# Mutating a nanobody against ribonuclease P protein

The starting design is a nanobody (VHH) modelled on the protein component of ribonuclease P from Clostridiaceae. Structures and binding outcomes alike are predictions from modelled complexes, not measurements.

Target sequence: MKETLRLRDKKVFGRIYKKGSSLANKYLVLFFMKNDLDVNRVGFIASKKVGKSTVRNRARRLMKESFRKFEIQLEKGYDIVIIARKNIVDVSGNDVDKAMKHALKKSKLLK

Starting binder: DVQLQASGGGSVQAGGSLRLSCVASQNFPSSAVMGWYRQVPGSQRERVALIENDQTNYAGSVEGRFTISRDNAKNSIYLQMNNLKPEDSAVYYCRAEYLESYWGQGTQVTVSS

Computed backbone of the complex, before any changes:
Amino acid sequence: MKETLRLRDKKVFGRIYKKGSSLANKYLVLFFMKNDLDVNRVGFIASKKVGKSTVRNRARRLMKESFRKFEIQLEKGYDIVIIARKNIVDVSGNDVDKAMKHALKKSKLLK
Amino acid sequence: DVQLQASGGGSVQAGGSLRLSCVASQNFPSSAVMGWYRQVPGSQRERVALIENDQTNYAGSVEGRFTISRDNAKNSIYLQMNNLKPEDSAVYYCRAEYLESYWGQGTQVTVSS
Repeated sequence: MKETLRLRDKKVFGRIYKKGSSLANKYLVLFFMKNDLDVNRVGFIASKKVGKSTVRNRARRLMKESFRKFEIQLEKGYDIVIIARKNIVDVSGNDVDKAMKHALKKSKLLK
Repeated sequence: DVQLQASGGGSVQAGGSLRLSCVASQNFPSSAVMGWYRQVPGSQRERVALIENDQTNYAGSVEGRFTISRDNAKNSIYLQMNNLKPEDSAVYYCRAEYLESYWGQGTQVTVSS
């Protein structure tokens, strides 16, 4: 994704958790805060609570694929962390898309 | 205490090339965002190029002409600017961002027709 950078640094995640805003729904938790880079950065997290490594990898892929569908509609200049909840393991990409859109819209990150 | 020293600016005719360098006074992890911004008088600074780990990001106006690179051993980033145009004339600032934001003093690039 040329428009969005990947966040992977645990210290940056920690700052976002501490200082940012959050929103949760059935399948995911979204943390976000303004940056001053004029570009979005996004991280996708699936903890051991979600399952074994194959399950966690699928959860991350579902969230990445869903997020990409909304990327062009996003406000710029945010650090975003999206965390899979356990319930995500039992659903389709369509359900993840609905949850992703809900979280992004409620957080005012769409437009 | 963190200092970023930008250099390599100058005057060049349109179509020419320049290479900017920026040396940081401290190490930054590869996960730090480093990059170049530019500013013309009367405008806000605009993003030119960023690098974070193995990912790069370019403004549309420079994509395909400019290349950012990073040498962590030398605490340095570079901007190779090819096929320069008069609209690329600006003061170029390097930046490092890791939990806090640090800026260099800038280096002037002037492209004449």

Residues are numbered sequentially along each chain, without an antibody numbering scheme.

The binder sits across the target's N-terminal loop, the helix that follows, and a loop around D36. In CDR1, S31 hydrogen-bonds to target D9, and V33 rests on target L37 and R41. CDR2 reaches target K2, L5, R6, V39 and R41, while CDR3 extends from target D36 and L37 to D9, V12 and R15.

## Trial 1: L50F/R95N

Predicted binding deteriorates sharply after L50F/R95N. In CDR2, L50 lies against target V39; in CDR3, R95 forms a salt bridge and a backbone hydrogen bond with target D36. Phenylalanine adds bulk, and asparagine is short and uncharged. The variant has no reliable pose, and either mutation could be responsible.

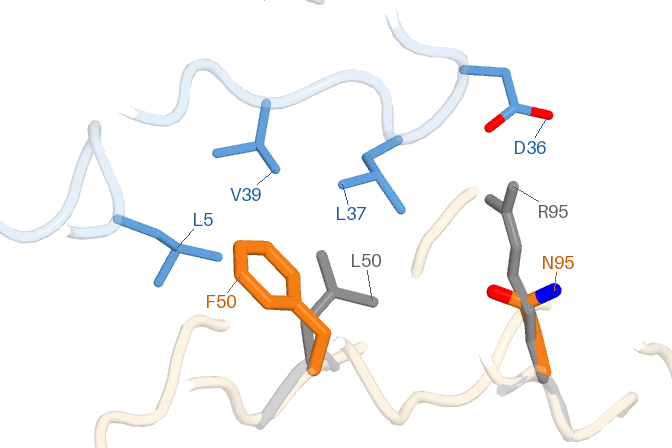
L50F/R95N laid onto the earlier pose near target L5, D36, L37 and V39, with old side chains gray, new ones orange and target residues blue. Throughout, dashed lines are the polar contacts of just the one model drawn; a bond that most other predictions lack is treated as absent in the text.

## Trial 2: L99A

Versus the running best, L99A is predicted to bind far worse. L99 in CDR3 packs against target V12, and its backbone hydrogen-bonds to target R15. With alanine, the model cannot place the binder confidently. Alanine retains the backbone groups, so the loss probably reflects the missing hydrophobic contact with the helix.

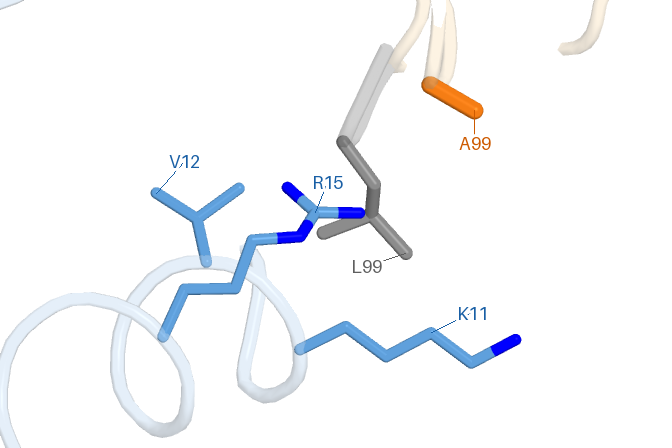
L99A beside target K11, V12 and R15.

## Trial 3: S31Y/Y98E

The computed change in binding for S31Y/Y98E is a large decrease. Binder S31 and CDR3 residue Y98 both touch target D9 and hydrogen-bond to it. No dependable pose remains. Tyrosine may crowd the serine's place, or glutamate may repel the aspartate.

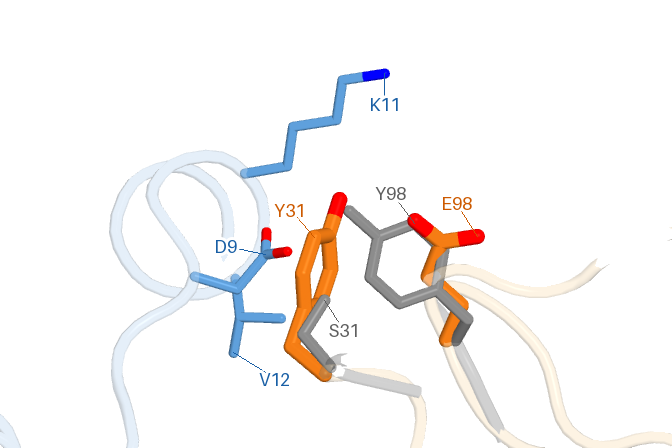
S31Y/Y98E laid onto the earlier pose near target D9, K11 and V12.

## Trial 4: N53G/E97D

With N53G/E97D, the binder is predicted to hold the target more firmly. N53 in CDR2 only grazes target R8, and glycine makes no lasting contact. In CDR3, D97 keeps the packing of E97 on target L37 but lies near the like charge of target D36. These contacts do not explain the gain. Both mutations are carried forward.

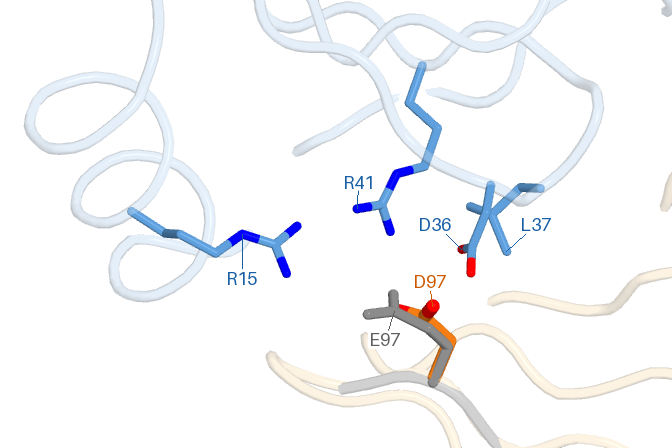
E97D among target R15, D36, L37 and R41.

## Trial 5: L50F/Q55D

Modelled binding deteriorates greatly after L50F/Q55D. Q55 in CDR2 lies along target L5 and R6 and hydrogen-bonds to the R6 backbone. Aspartate is shorter and brings charge beside a leucine, while F50 again enlarges the side chain facing target V39. Without a trustworthy pose, neither explanation can be preferred.

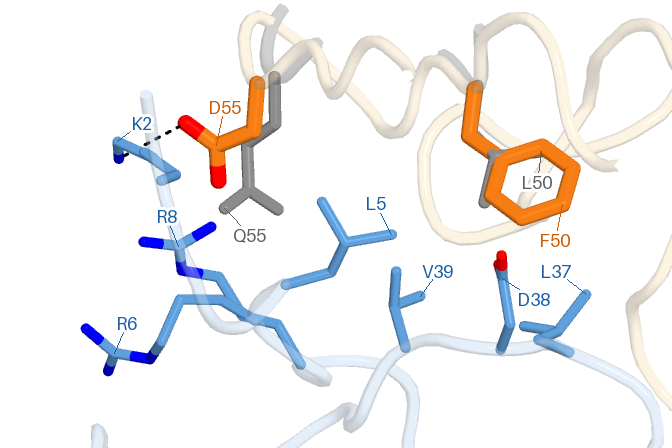
L50F/Q55D near target L5, R6, L37 and V39.

## Trial 6: E100G

Versus the running best, E100G is predicted to bind better. E100 in CDR3 has no persistent target contact, and glycine merely brushes target R15. The neighboring L99, however, trades its backbone hydrogen bond to R15 for packing against that residue. A more flexible loop may let the leucine settle onto the helix. E100G joins N53G/E97D in the running best.

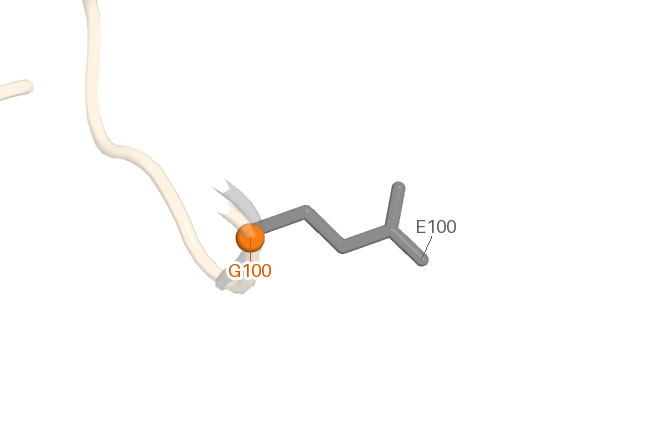
E100G, with no target residue close enough to be drawn.

## Trial 7: N57Y/Y98N

The predicted change for N57Y/Y98N is a steep decrease in binding. N57 in CDR2 hydrogen-bonds to the backbone of target K2, a bond the much larger tyrosine may not reproduce. Asparagine at binder position 98 is polar but lacks tyrosine's reach toward target D9. The pose becomes uncertain, so the new contacts are unknown.

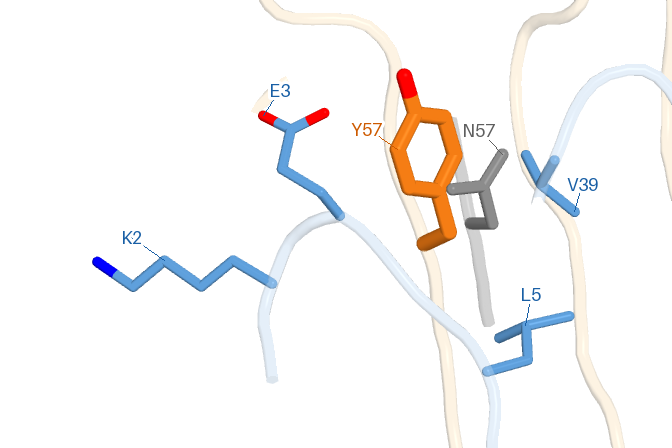
N57Y near target K2, E3, L5 and V39.

## Trial 8: V33S/Y98L

With V33S/Y98L, the binder is expected to hold the target much less firmly, and no convincing pose emerges. Serine removes nonpolar surface that V33 presents to target L37 and R41. Leucine keeps position 98 hydrophobic but has no side-chain donor for target D9. Either loss could matter.

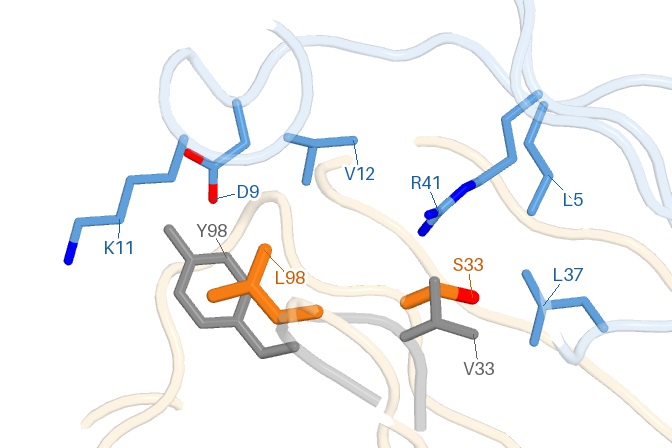
V33S/Y98L near target D9, V12, L37 and R41.

## Trial 9: S31H/Y98H

Predicted binding deteriorates markedly after S31H/Y98H. H31 touches target D9 without serine's hydrogen bond, while H98 keeps a hydrogen bond but loses tyrosine's packing. Nearby, binder L99 no longer packs on target V12 or R15. Framework R47 leaves target V39, bonds to the backbone of target D38 and approaches the like-charged target K76. Retaining a donor for D9 appears insufficient when the surrounding fit shifts.

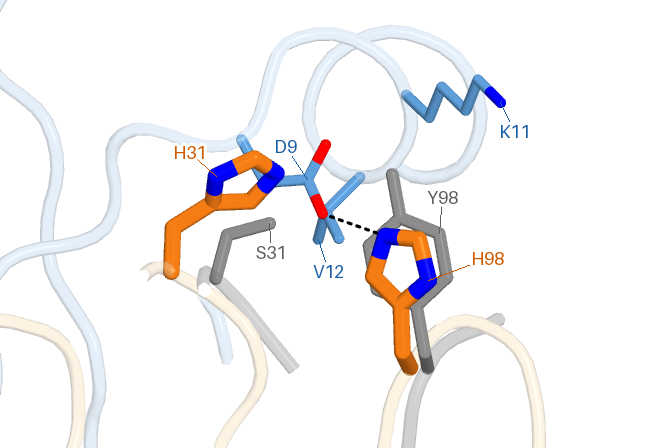
S31H/Y98H beside target D9, K11 and V12.

## Trial 10: S31N/L50Y

Versus the running best, S31N/L50Y is predicted to bind far worse. Asparagine could still donate to target D9 but needs more room than serine, and tyrosine puts another aromatic ring opposite target V39. Crowding at either site is plausible, although the model offers no reliable pose to confirm it.

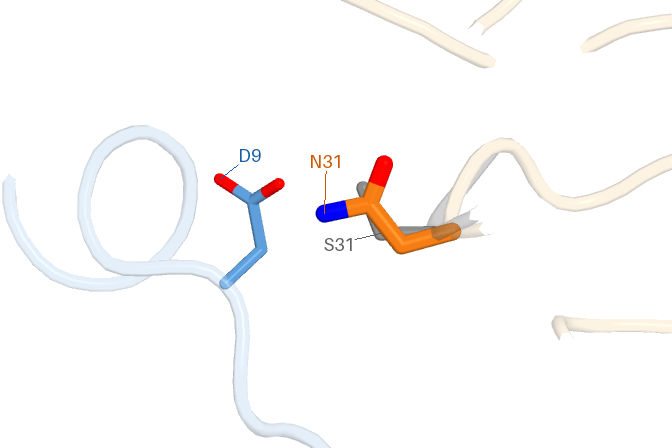
S31N laid onto the earlier pose beside target D9.

## Trial 11: Q55L/R95K

The computed change in binding for Q55L/R95K is essentially none. L55 preserves packing on target L5 and R6 but gives up the backbone hydrogen bond, and binder E52 now bonds to that backbone. K95 keeps the hydrogen bond to the target D36 backbone but loses the salt bridge. Binder V33 gains contact with target L5, while L99 loses its packing on target R15. These exchanges may cancel, and the running best is unchanged.

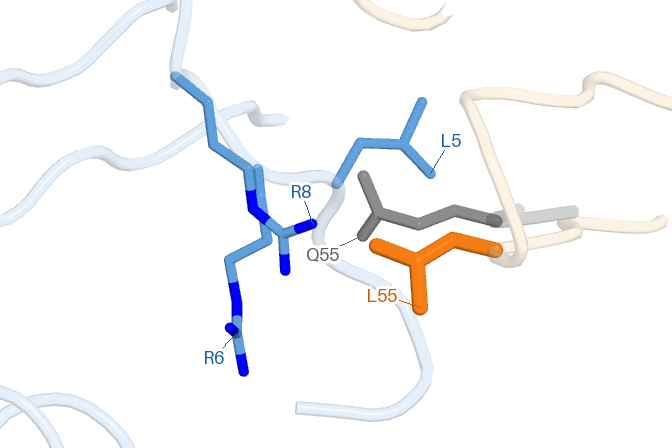
Q55L beside target L5, R6 and R8.

## Trial 12: T56S/L99P

With T56S/L99P, the modelled binder holds the target far less firmly and has no well-defined pose. T56 in CDR2 only skims target L5, whereas L99 in the running best covers target K11, V12 and R15. Proline shortens that reach and constrains the backbone, making it the likelier cause, though it is not tested alone.

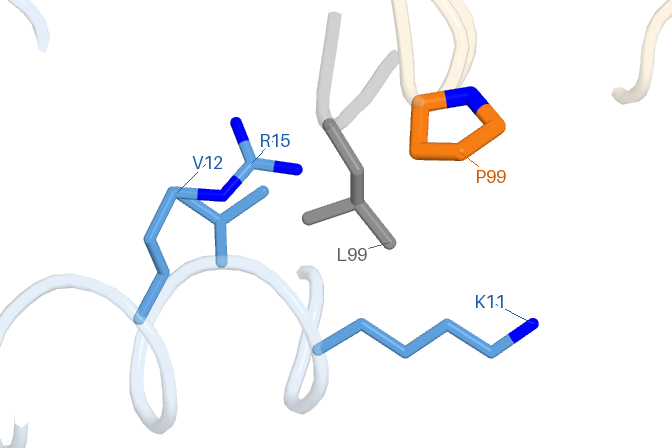
L99P beside target K11, V12 and R15.

## Trial 13: Y98H/L99F

Predicted binding deteriorates strongly after Y98H/L99F. H98 makes no steady target contact, and F99 touches target K11 and R15 but misses V12. Binder S101 gains a hydrogen bond to target D36, while R47 moves near target K76, another positive charge. The lost contacts with D9 and V12 suggest that these rings fit less well than tyrosine and leucine.

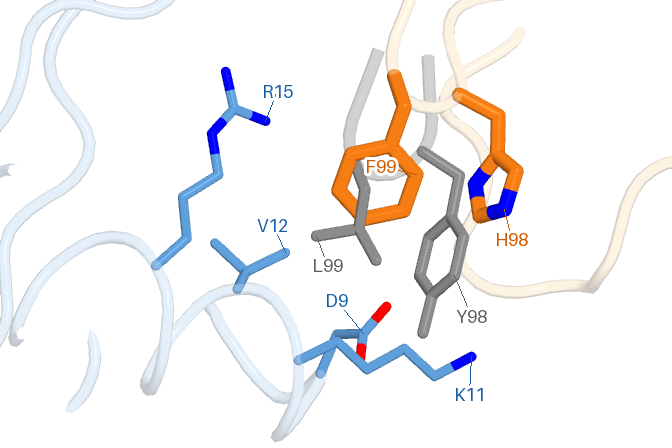
Y98H/L99F near target D9, K11, V12 and R15.

## Trial 14: G100P

Versus the running best, G100P is predicted to bind much worse, with no credible pose. Binder G100 hardly meets target R15, so there is little direct contact to lose. Proline probably restricts the backbone shape that presents Y98 and L99 to the target, consistent with the earlier benefit of glycine.

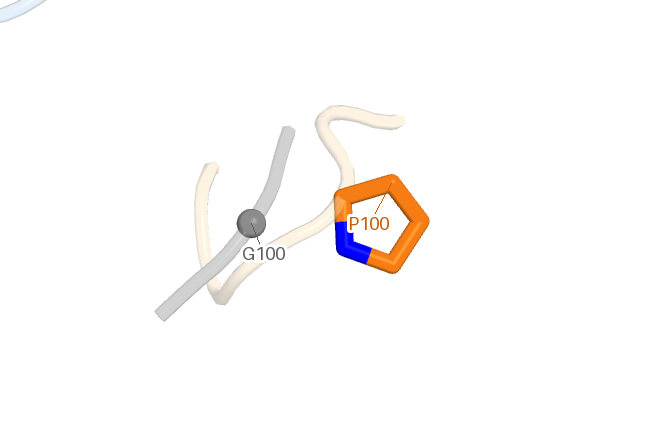
G100P, with no target residue near enough to be drawn.

## Trial 15: R95N/D97E

The computed change for R95N/D97E is a large decrease in binding, and the pose is again uncertain. D97E restores the starting residue beside target L37, while R95N removes the positive charge facing target D36. Since the starting design accommodates E97, suspicion falls mainly on R95N, although the pair does not isolate it.

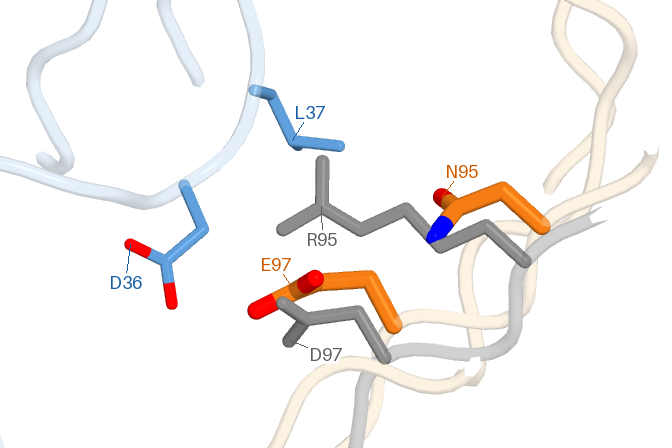
R95N/D97E beside target D36 and L37.

## Trial 16: Q55T/R95Y

With Q55T/R95Y, the binder is predicted to hold the target far less firmly. The shorter T55 only grazes target L5 and loses R6. Y95 packs on target L37 and abandons D36, while binder L50 loses target V39. New contacts from binder V33 to target L5 and from binder S101 to target D36 apparently cannot compensate.

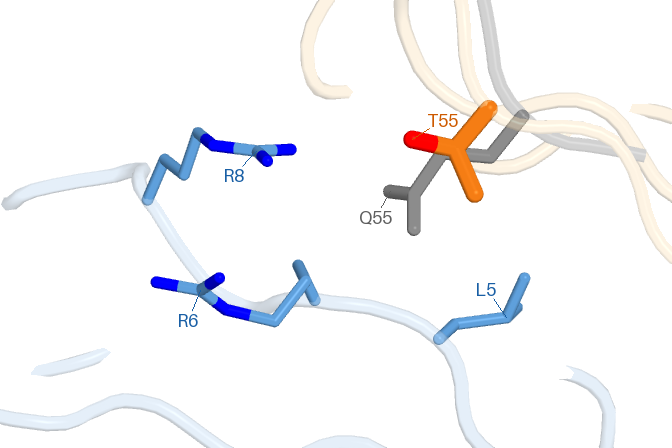
Q55T near target L5, R6 and R8.

## Trial 17: E52M/D97Y

Predicted binding improves greatly after E52M/D97Y. E52 in CDR2 forms a salt bridge with target R41 in the starting design, but in the running best it only brushes target L5, R6 and R41. Methionine packs against L5 and R41, plausibly using the arginine's nonpolar stem. Y97 removes the like charge beside target D36, hydrogen-bonds to its backbone, and packs on both D36 and L37. Either mutation may contribute, and both are kept.

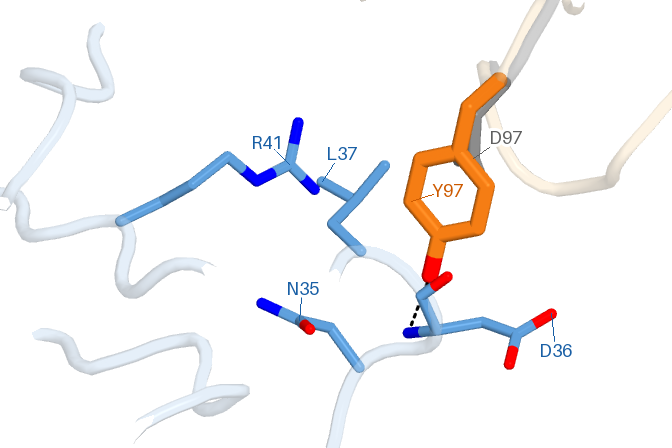
D97Y among target N35, D36, L37 and R41.

## The final design

The best design overall carries E52M/N53G/E97Y/E100G relative to the start. It is predicted to bind far better, with a confidently modelled interface.

Final binder: DVQLQASGGGSVQAGGSLRLSCVASQNFPSSAVMGWYRQVPGSQRERVALIMGDQTNYAGSVEGRFTISRDNAKNSIYLQMNNLKPEDSAVYYCRAYYLGSYWGQGTQVTVSS

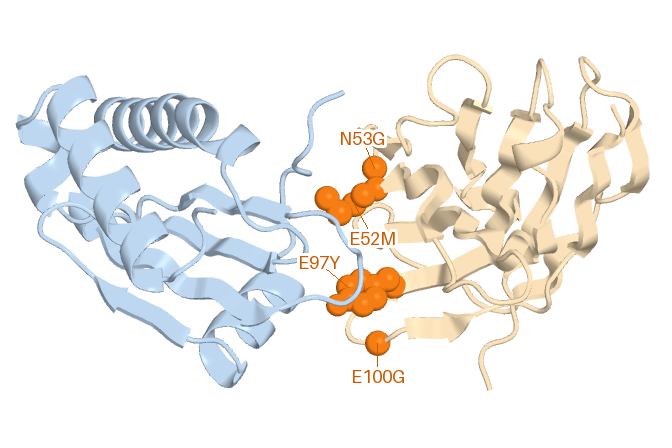
The final complex, with the target pale blue, the binder pale orange and side chains that differ from the start as orange spheres.

## What the predictions favor

At the target's D36–L37 loop, the predictions favor a long, positive side chain at binder position 95 and tyrosine rather than an acid at 97. Framework R47 adds a salt bridge to target D38. Across target L5, L37, V39 and R41, they favor nonpolar packing from V33, L50 and M52. Position 55 appears to need enough length to cover target L5 and R6, as glutamine and leucine do.

Target D9 is best served by the small hydroxyl of binder S31 and the ring and hydroxyl of Y98. The target helix at K11, V12 and R15 favors leucine at binder position 99, with a flexible glycine at 100.

The clearest things to avoid are alanine at 99 and proline at 100, each tested alone. Aromatic rings at 50, larger residues at 31, replacements for Y98 and neutral residues at 95 also accompany large predicted losses. These occur only in paired mutations, so their individual costs remain uncertain.